# A minibinder for a thioesterase domain-containing protein from Alphaproteobacteria

Target, thioesterase domain-containing protein: MAERFASNEDAVAYMREVAVARSGFSRFLGVEPVRVWRGESELTLAMRDELTQHHGFAHGAIVGLMADNACAWAAASVAGDVVTGSYSINFLSPARGERLRAKGVVVKPGRRQVVVRADVWAETDGADPVLAAVAQATVVPVG

Starting binder: GPPGGFVMDDEDAQDLAEMIRDGELTQNWLNFYEQYFPEGTRERLEILLAATRERMRSPAAGPEELAILREAEALLEEALRAQ

Predicted starting complex, target first:
């Protein structure tokens, strides 16, 4: 089945409804899609104590979730429904800030595999963003 | 400037051909392939459109296949017109 969105705004609205609102885990986390368009993704997550392992530091699993979603959503903006085949992540700095922002980009399209890259930033208003992690993935189109 | 843009090779074009055959081609795929492969893509799409039209004329193409091919033809025509 072909998926067509007229704009990033339509694609974001769709992702908010199907990827976030329909999942209790996604609603609990509060992940906010910002871009899911033309091989690019961007999403944010407001930091709160429930998401930290130490005061001010996001749990590594949360940083990983942001990277994985950024990769999958970037691929989905091209290929529709996808599943992650594999990914790797390097944690570069403690993720401390008011929010996380992940940005994904398709590096190579393909019918059977889409190669994607993502960066995860920790942000605080008034400060320079900190690059918390970088990731690369293979994502498999399923439909 | 940046290194030269990527050029669609035979493997990339084959991926598109298989998407056409199997009814998987979408506007999102075409938009991204045109963005990702800025040179040479128009020529590849013209070849795919011609092949799609030739297959539509085949007496072996049944109604389900023809419906798939008509959608692909429309997508390819729009992509080539938007250039």
């Amino acid at each position: 089945m072909a998926e067509r969105f007229a704009s990033n705004e339509d694609a974001v609205a769709y992702m908010r409804e199907v990827a976030v609102a329909r999942s209790g885990f996604s609603r609990f986390l509060g992940v906010e899609p910002v871009r899911v368009w033309r091989g690019e993704s961007e999403l944010t997550l407001a930091m709160r104590d429930e998401l930290t392992q130490h005061h001010g530091f996001a749990h590594g699993a949360i940083v990983g979730l942001m990277a994985d979603n950024a990769c999958a959503w970037a691929a989905a903006s091209v290929a529709g429904d996808v599943v992650t085949g594999s990914y790797s992540i390097n944690f570069l700095s403690p993720a401390r800030g008011e929010r996380l922002r992940a940005k994904g980009v398709v590096v190579k399209p393909g019918r059977r595999q889409v190669v994607v890259r993502a960066d995860v930033w920790a942000e605080t208003d008034g400060a320079d963003p900190v690059l918390a992690a970088v990731a690369q993935a293979t994502v498999v189109p399923v439909g | 400037g940046p290194p030269g843009g990527f050029v669609m090779d035979d493997e990339d074009a084959q991926d598109l051909a298989e998407m056409i055959r199997d009814g998987e081609l979408t506007q999102n795929w075409l938009n991204f392939y045109e963005q990702y492969f800025p040179e040479g893509t128009r020529e590849r799409l013209e070849i795919l459109l011609a092949a799609t039209r030739e297959r539509m004329r085949s007496p072996a193409a049944g109604p389900e296949e023809l419906a798939i091919l008509r959608e692909a033809e429309a997508l390819l025509e729009e992509a080539l017109r938007a250039q």

Every structure and every outcome below is computed, by scoring interfaces that a model generated; none of it has been measured.

## N28P

Binder residue N28 lies near the start of helix 2. Its side chain hydrogen-bonds to the backbone of target E3, and it rests against target V78. Rank N28P against the starting design: which is predicted to bind the target more strongly?

The mutant does, by prediction, so P28 is carried forward. Proline keeps the V78 contact but has no side-chain group to replace the hydrogen bond. The whole pose shifts: binder F6 and W29 now touch target P109, and binder E34 forms a salt bridge with target R38, while binder D15 loses its contacts with target R111. The new contacts may outweigh the lost ones.

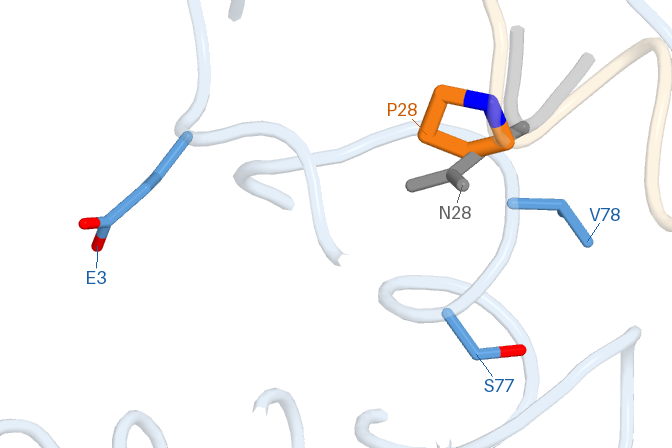
N28P close up, with the old side chain in gray, the new one in orange and target residues E3, S77 and V78 in blue. Only one of the repeated predictions is pictured each time, with dashes for its possible hydrogen bonds; a bond that most other predictions lack is treated as absent in the text.

## F6L and E18Q

Two edits arrive together. Binder F6, in the loop before helix 1, lies against target V107, K108 and P109. Binder E18, in helix 1, makes a salt bridge with target R111. In the computational model, does the pair tighten or loosen the complex?

It loosens the modelled complex, and the best design so far stays as it was. L6 reaches only P109, and Q18 merely grazes R111, though binder D9 picks up a salt bridge with target K108. Leucine is smaller than phenylalanine and not aromatic, and glutamine has no charge to offer an arginine; either loss could be responsible, and this mutant cannot separate them.

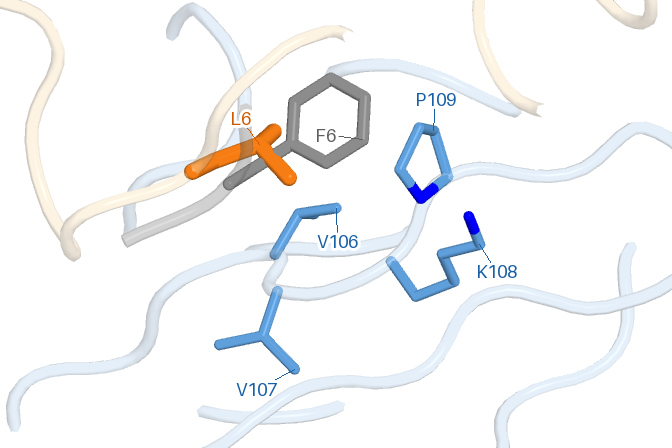
F6L close up, with target residues V106, V107, K108 and P109.

## W29R and G40A

Binder W29, in helix 2, covers target V78, A79, P109 and G110, and its side chain hydrogen-bonds to the backbone of V78. Binder G40, in a loop, has no steady contact with the target. Would you be so kind as to tell me whether this double mutant is predicted to bind more tightly or more loosely than the best design so far?

More tightly, according to the model, and both edits are kept. R29's side chain hydrogen-bonds to the backbone of P109 and G110, while its own backbone pairs with that of V78. A40 still touches nothing. Binder Q27 gains a contact with target M1, and binder E18 loses its salt bridge with R111. Arginine's capacity for several hydrogen bonds probably helps, but the two edits came together, so the credit is not settled here.

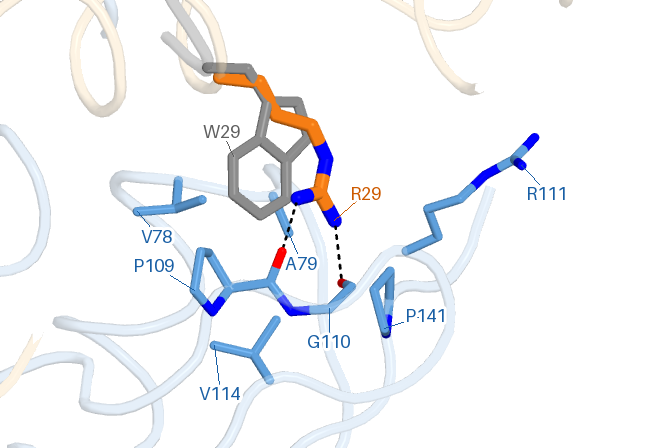
W29R close up, with target residues V78, A79, P109, G110, R111, V114 and P141.

## P3A

Binder P3 sits in the loop at the start of the chain, without a steady contact to the target. Quick question: does P3A make the binder bind the target better?

No, predicted binding stays about the same, and P3 remains. A3 makes no steady contact either, which fits a position that contributes little directly.

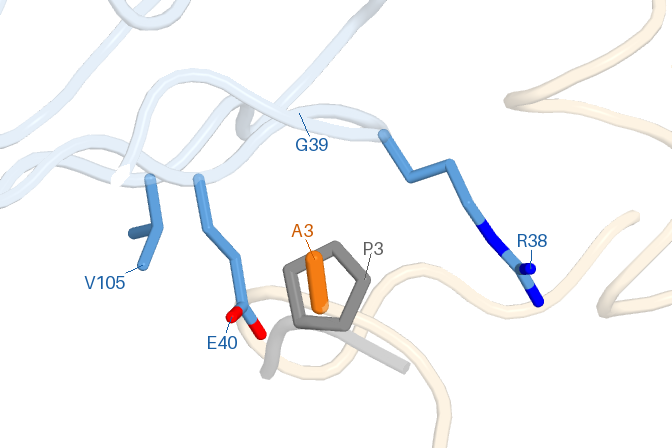
P3A close up, with target residues R38, G39, E40 and V105.

## F6M

F6 returns, this time alone. In the best design so far it lies against target P109. How would you characterise the effect of F6M on binding?

Unfavourable: predicted binding suffers, and F6 stays. M6 touches V107 instead of P109. Elsewhere, Q27 lets go of target M1, and binder Q35 loses the hydrogen bond from its side chain to the backbone of target R38. Methionine is greasy but lacks an aromatic ring, and that flat face may be what suits P109.

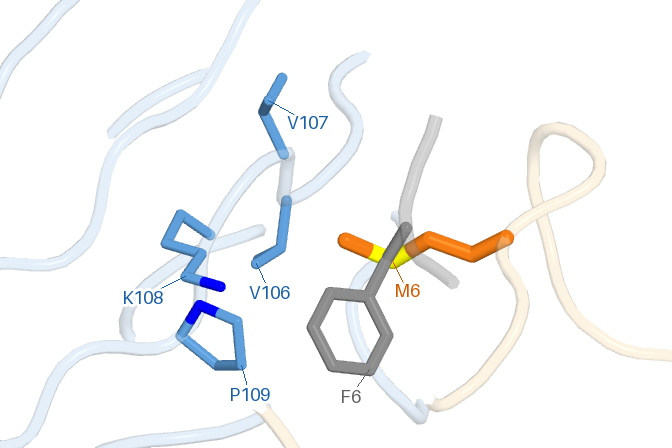
F6M close up, with target residues V106, V107, K108 and P109.

## Y33W

Binder Y33, in helix 2, also rests on target P109. Is complex formation favoured or disfavoured by Y33W, which swaps one aromatic side chain for a larger one?

Strongly disfavoured in the model, so Y33 stays. W33 still touches P109, but its neighbours suffer: R29 loses its contact with V78 and its hydrogen bond to the backbone of P109, and Q27 loses M1. The backbone of binder N31 does gain a hydrogen bond to target R38. Tryptophan's extra bulk may be disturbing the residues around it.

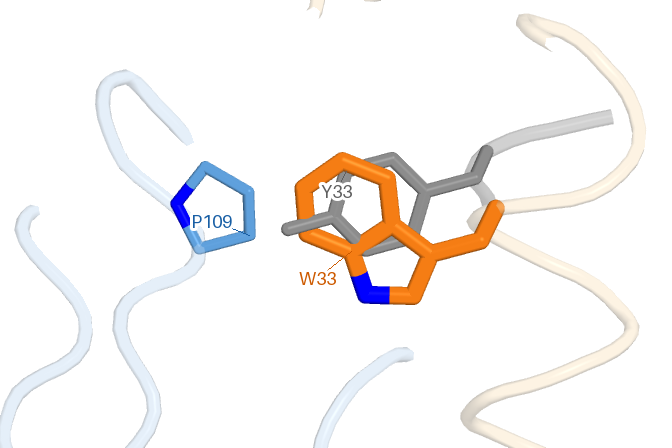
Y33W close up, with target residue P109.

## Q35R

Binder Q35, in helix 2, uses its side chain to hydrogen-bond to the backbone of target R38 and lies against that residue. Target E40 is nearby. Rank Q35R against the best design so far: which is expected to bind more strongly?

The best design so far does, by prediction, and Q35 stays. R35 keeps the hydrogen bond and even adds a salt bridge with E40. It also places a positive charge close to R38, and that repulsion may cost more than the salt bridge returns. Two contacts elsewhere disappear as well, Q27 with M1 and P28 with target F5.

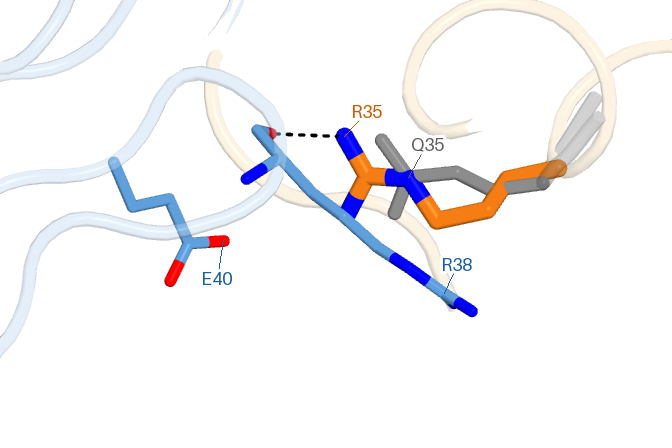
Q35R close up, with target residues R38 and E40.

## R29M

R29 now faces an edit of its own. Its side chain holds the backbone of target P109 and G110, and it lies against V78. Does R29M tighten or loosen the modelled complex?

It loosens it greatly in the model, and R29 stays. M29 only skims V78, and the hydrogen bonds to P109 and G110 are gone; a new one from N31's backbone to R38 does not make up for them. Methionine's side chain cannot form such bonds, which supports the idea that arginine is useful here.

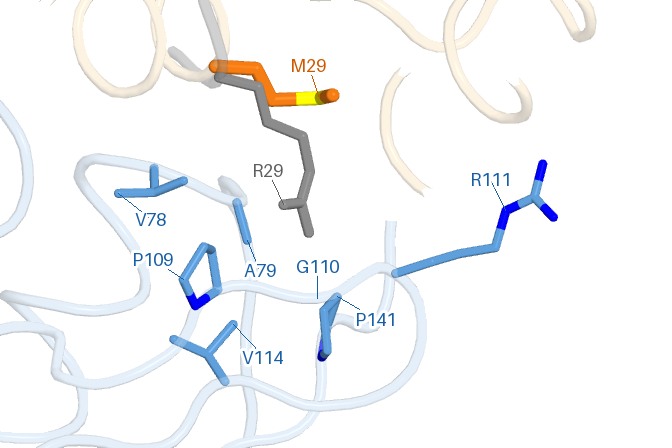
R29M close up, with target residues V78, A79, P109, G110, R111, V114 and P141.

## M19E

Binder M19, in helix 1, lies against target R111. Could you kindly say whether M19E is predicted to bind more tightly or more loosely than the best design so far?

More tightly, the model says, and E19 is carried forward. It still lies against R111, now with a negative charge beside a positive one, which is a likely reason for the gain. R29 also moves onto R111, giving up its contacts with V78, and binder P2 settles against target E40 and V105. Q27 loses M1.

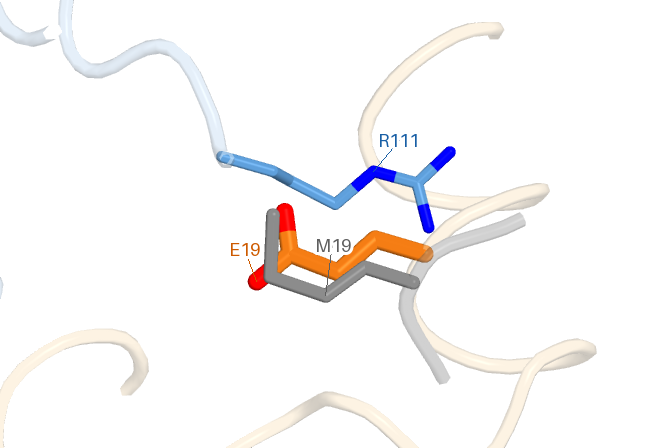
M19E close up, with target residue R111.

## N31F

Binder N31, in helix 2, hydrogen-bonds through its side chain to the backbone of target F5 and rests against target W37 and R38. Does N31F make the binder bind better?

No, predicted binding is far worse, and N31 stays. F31 still covers W37 and R38 and adds target R4, while binder E34 and E71 gain salt bridges with R4. P28 slides from F5 to target A2. Phenylalanine cannot supply the hydrogen bond to F5, and the extra contacts apparently do not repay that loss.

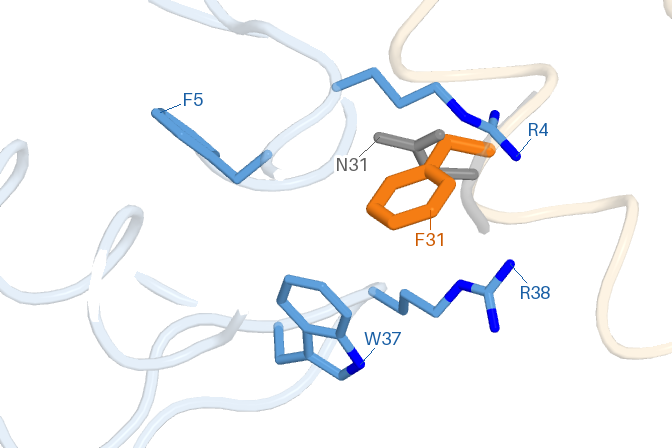
N31F close up, with target residues R4, F5, W37 and R38.

## E24A and F32L

Binder E24, in the loop before helix 2, makes salt bridges with target R111 and R112. Binder F32, in helix 2, fills a site formed by target R38, G39, V78, V106 and P109. What is the effect of changing both?

Unfavourable, and heavily so: predicted binding is far worse, and both original residues stay. The model does not settle on a reliable placement for either new side chain, so there are no new contacts to read. Alanine removes a charge and leucine removes an aromatic ring; which matters more is unknown.

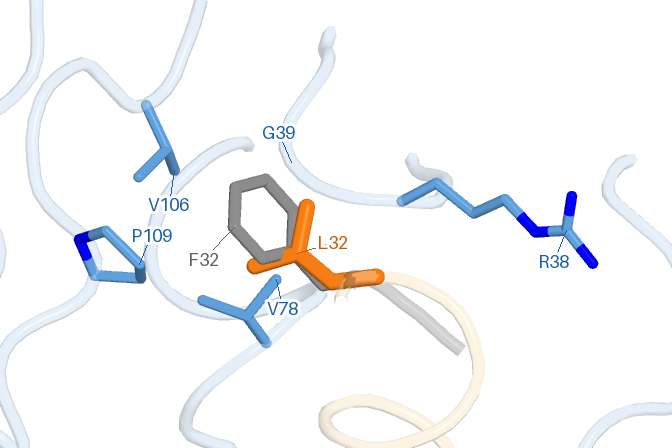
F32L close up, with target residues R38, G39, V78, V106 and P109.

## E24Y and F32Q

The same two positions change again, from the same salt bridges and the same largely nonpolar site. Is complex formation favoured or disfavoured by E24Y with F32Q?

Disfavoured by a wide margin in the model, so E24 and F32 remain. Again neither new side chain has a dependable placement. Tyrosine cannot replace glutamate's charge, and glutamine is polar where phenylalanine was greasy; the two effects stay entangled.

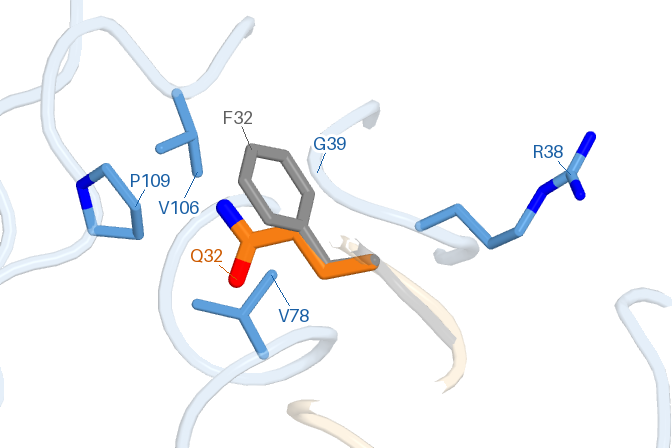
F32Q close up, the variant laid onto the earlier design's pose, with target residues R38, G39, V78, V106 and P109.

## D12A and P28I

Binder D12, in helix 1, forms a salt bridge with target K108, and P28 touches target F5 and V78. Rank this double mutant against the best design so far: which is predicted to bind more strongly?

The best design so far, in the model's view, and both its residues stay. A12 has no steady contact, and I28 trades F5 for A79 while keeping V78. N31 also loses W37. Losing the charge opposite K108 is a plausible cause, but the isoleucine may share the blame.

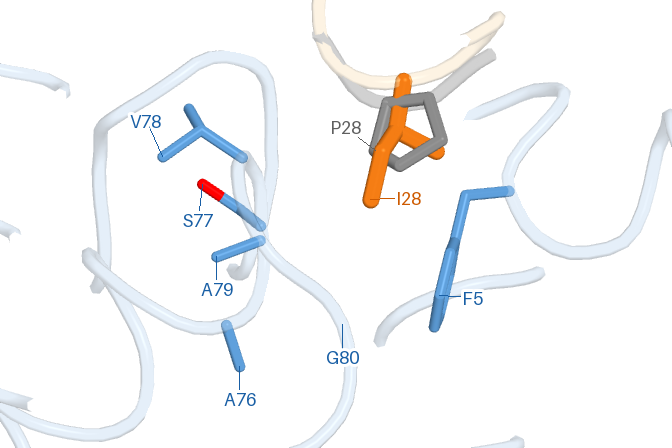
P28I close up, with target residues F5, A76, S77, V78, A79 and G80.

## Q27S

Binder Q27, at the start of helix 2, lies against target F5. Does Q27S tighten or loosen the modelled complex?

It loosens it in the model, and Q27 stays. S27 touches R4 instead, P28 moves from F5 to A2, and N31 swaps its side-chain hydrogen bond to F5 for a backbone one to R38. R29 regains V78. Serine is shorter than glutamine and may simply not cover F5.

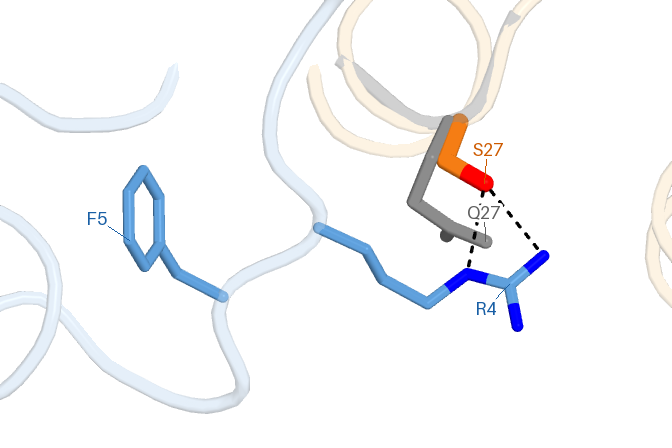
Q27S close up, with target residues R4 and F5.

## G4E

Binder G4, in the first loop, forms a hydrogen bond from its backbone to target R117. Would G4E be expected to bind more tightly or more loosely?

Much more loosely, by prediction, and G4 stays. E4 scarcely meets R117 and V105, despite carrying a charge opposite to arginine's. P2 loses E40 and V105, and N31 no longer rests on R38, though its backbone now hydrogen-bonds to that residue. Glycine has no side chain, so the added bulk may keep the loop from sitting close.

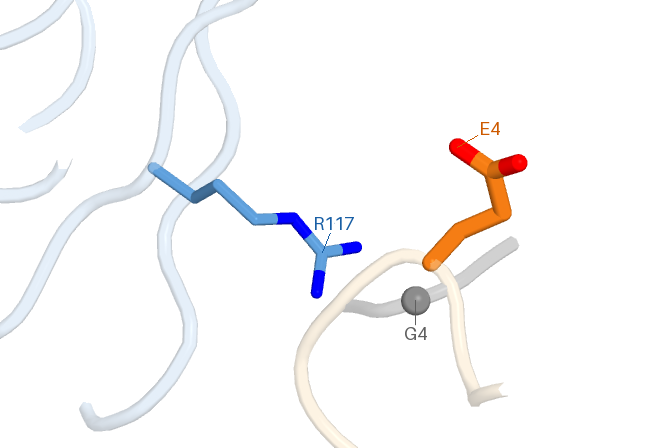
G4E close up, with target residue R117.

## Q35Y

Q35 is tested once more, still holding the backbone of target R38 through its side chain. Does Q35Y improve binding?

No, predicted binding is far worse, and Q35 stays. Y35 hydrogen-bonds to R38 and still lies against it, so the local contact looks sound. The first loop is what changes: P2 loses E40 and V105, G4 loses R117, and only P3 gains a contact, with E40. Tyrosine's larger size may be part of the cause.

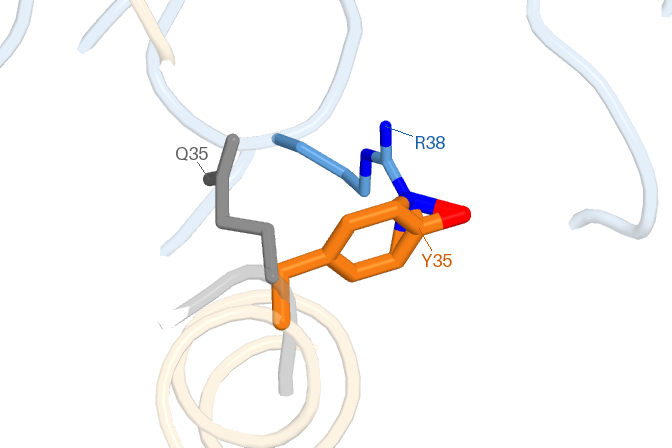
Q35Y close up, with target residue R38.

## The final design

The best design overall carries M19E, N28P, W29R and G40A, and is predicted to bind far better than the starting one.

Final binder: GPPGGFVMDDEDAQDLAEEIRDGELTQPRLNFYEQYFPEATRERLEILLAATRERMRSPAAGPEELAILREAEALLEEALRAQ

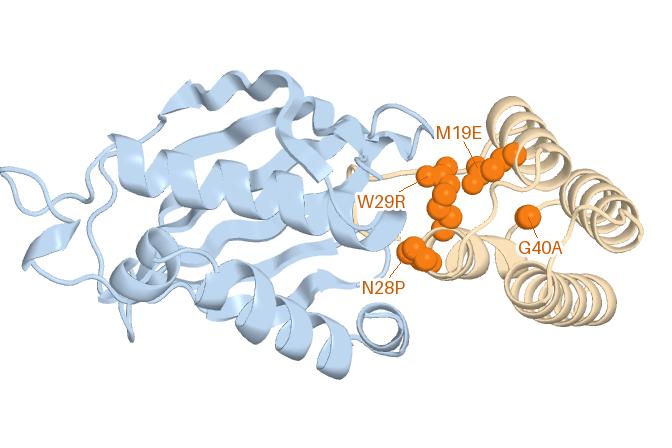
The whole final complex, with the target in pale blue, the binder in pale orange and the side chains that differ from the start as orange spheres.

## What does this target want from a binder?

The predictions favor acids facing the target's basic patch of K108, R111 and R112. E19 helps beside R111, and the D12 and E24 salt bridges look worth keeping, although each was changed only alongside another residue. D22, which pairs with R111, was never tested.

Around P109 they favor aromatic side chains of the right size. F6 does better than methionine, and better than leucine in a paired edit; Y33 does better than the larger tryptophan. F32 appears to belong in its site, though both of its replacements came with a change at E24.

Helix 2 also needs polar side chains that reach the target's backbone: R29 toward P109, N31 toward F5 and Q35 toward R38. Methionine at 29, phenylalanine at 31, and arginine or tyrosine at 35 all score worse. At 28, proline beats asparagine, while isoleucine was tried only with D12A. Q27 is preferred to the shorter serine.

In the first loop, G4 is best left without a side chain, whereas P3 tolerates alanine. What the predictions advise against is extra positive charge near R38, lost acids near the basic patch, and added bulk where the fit is already close.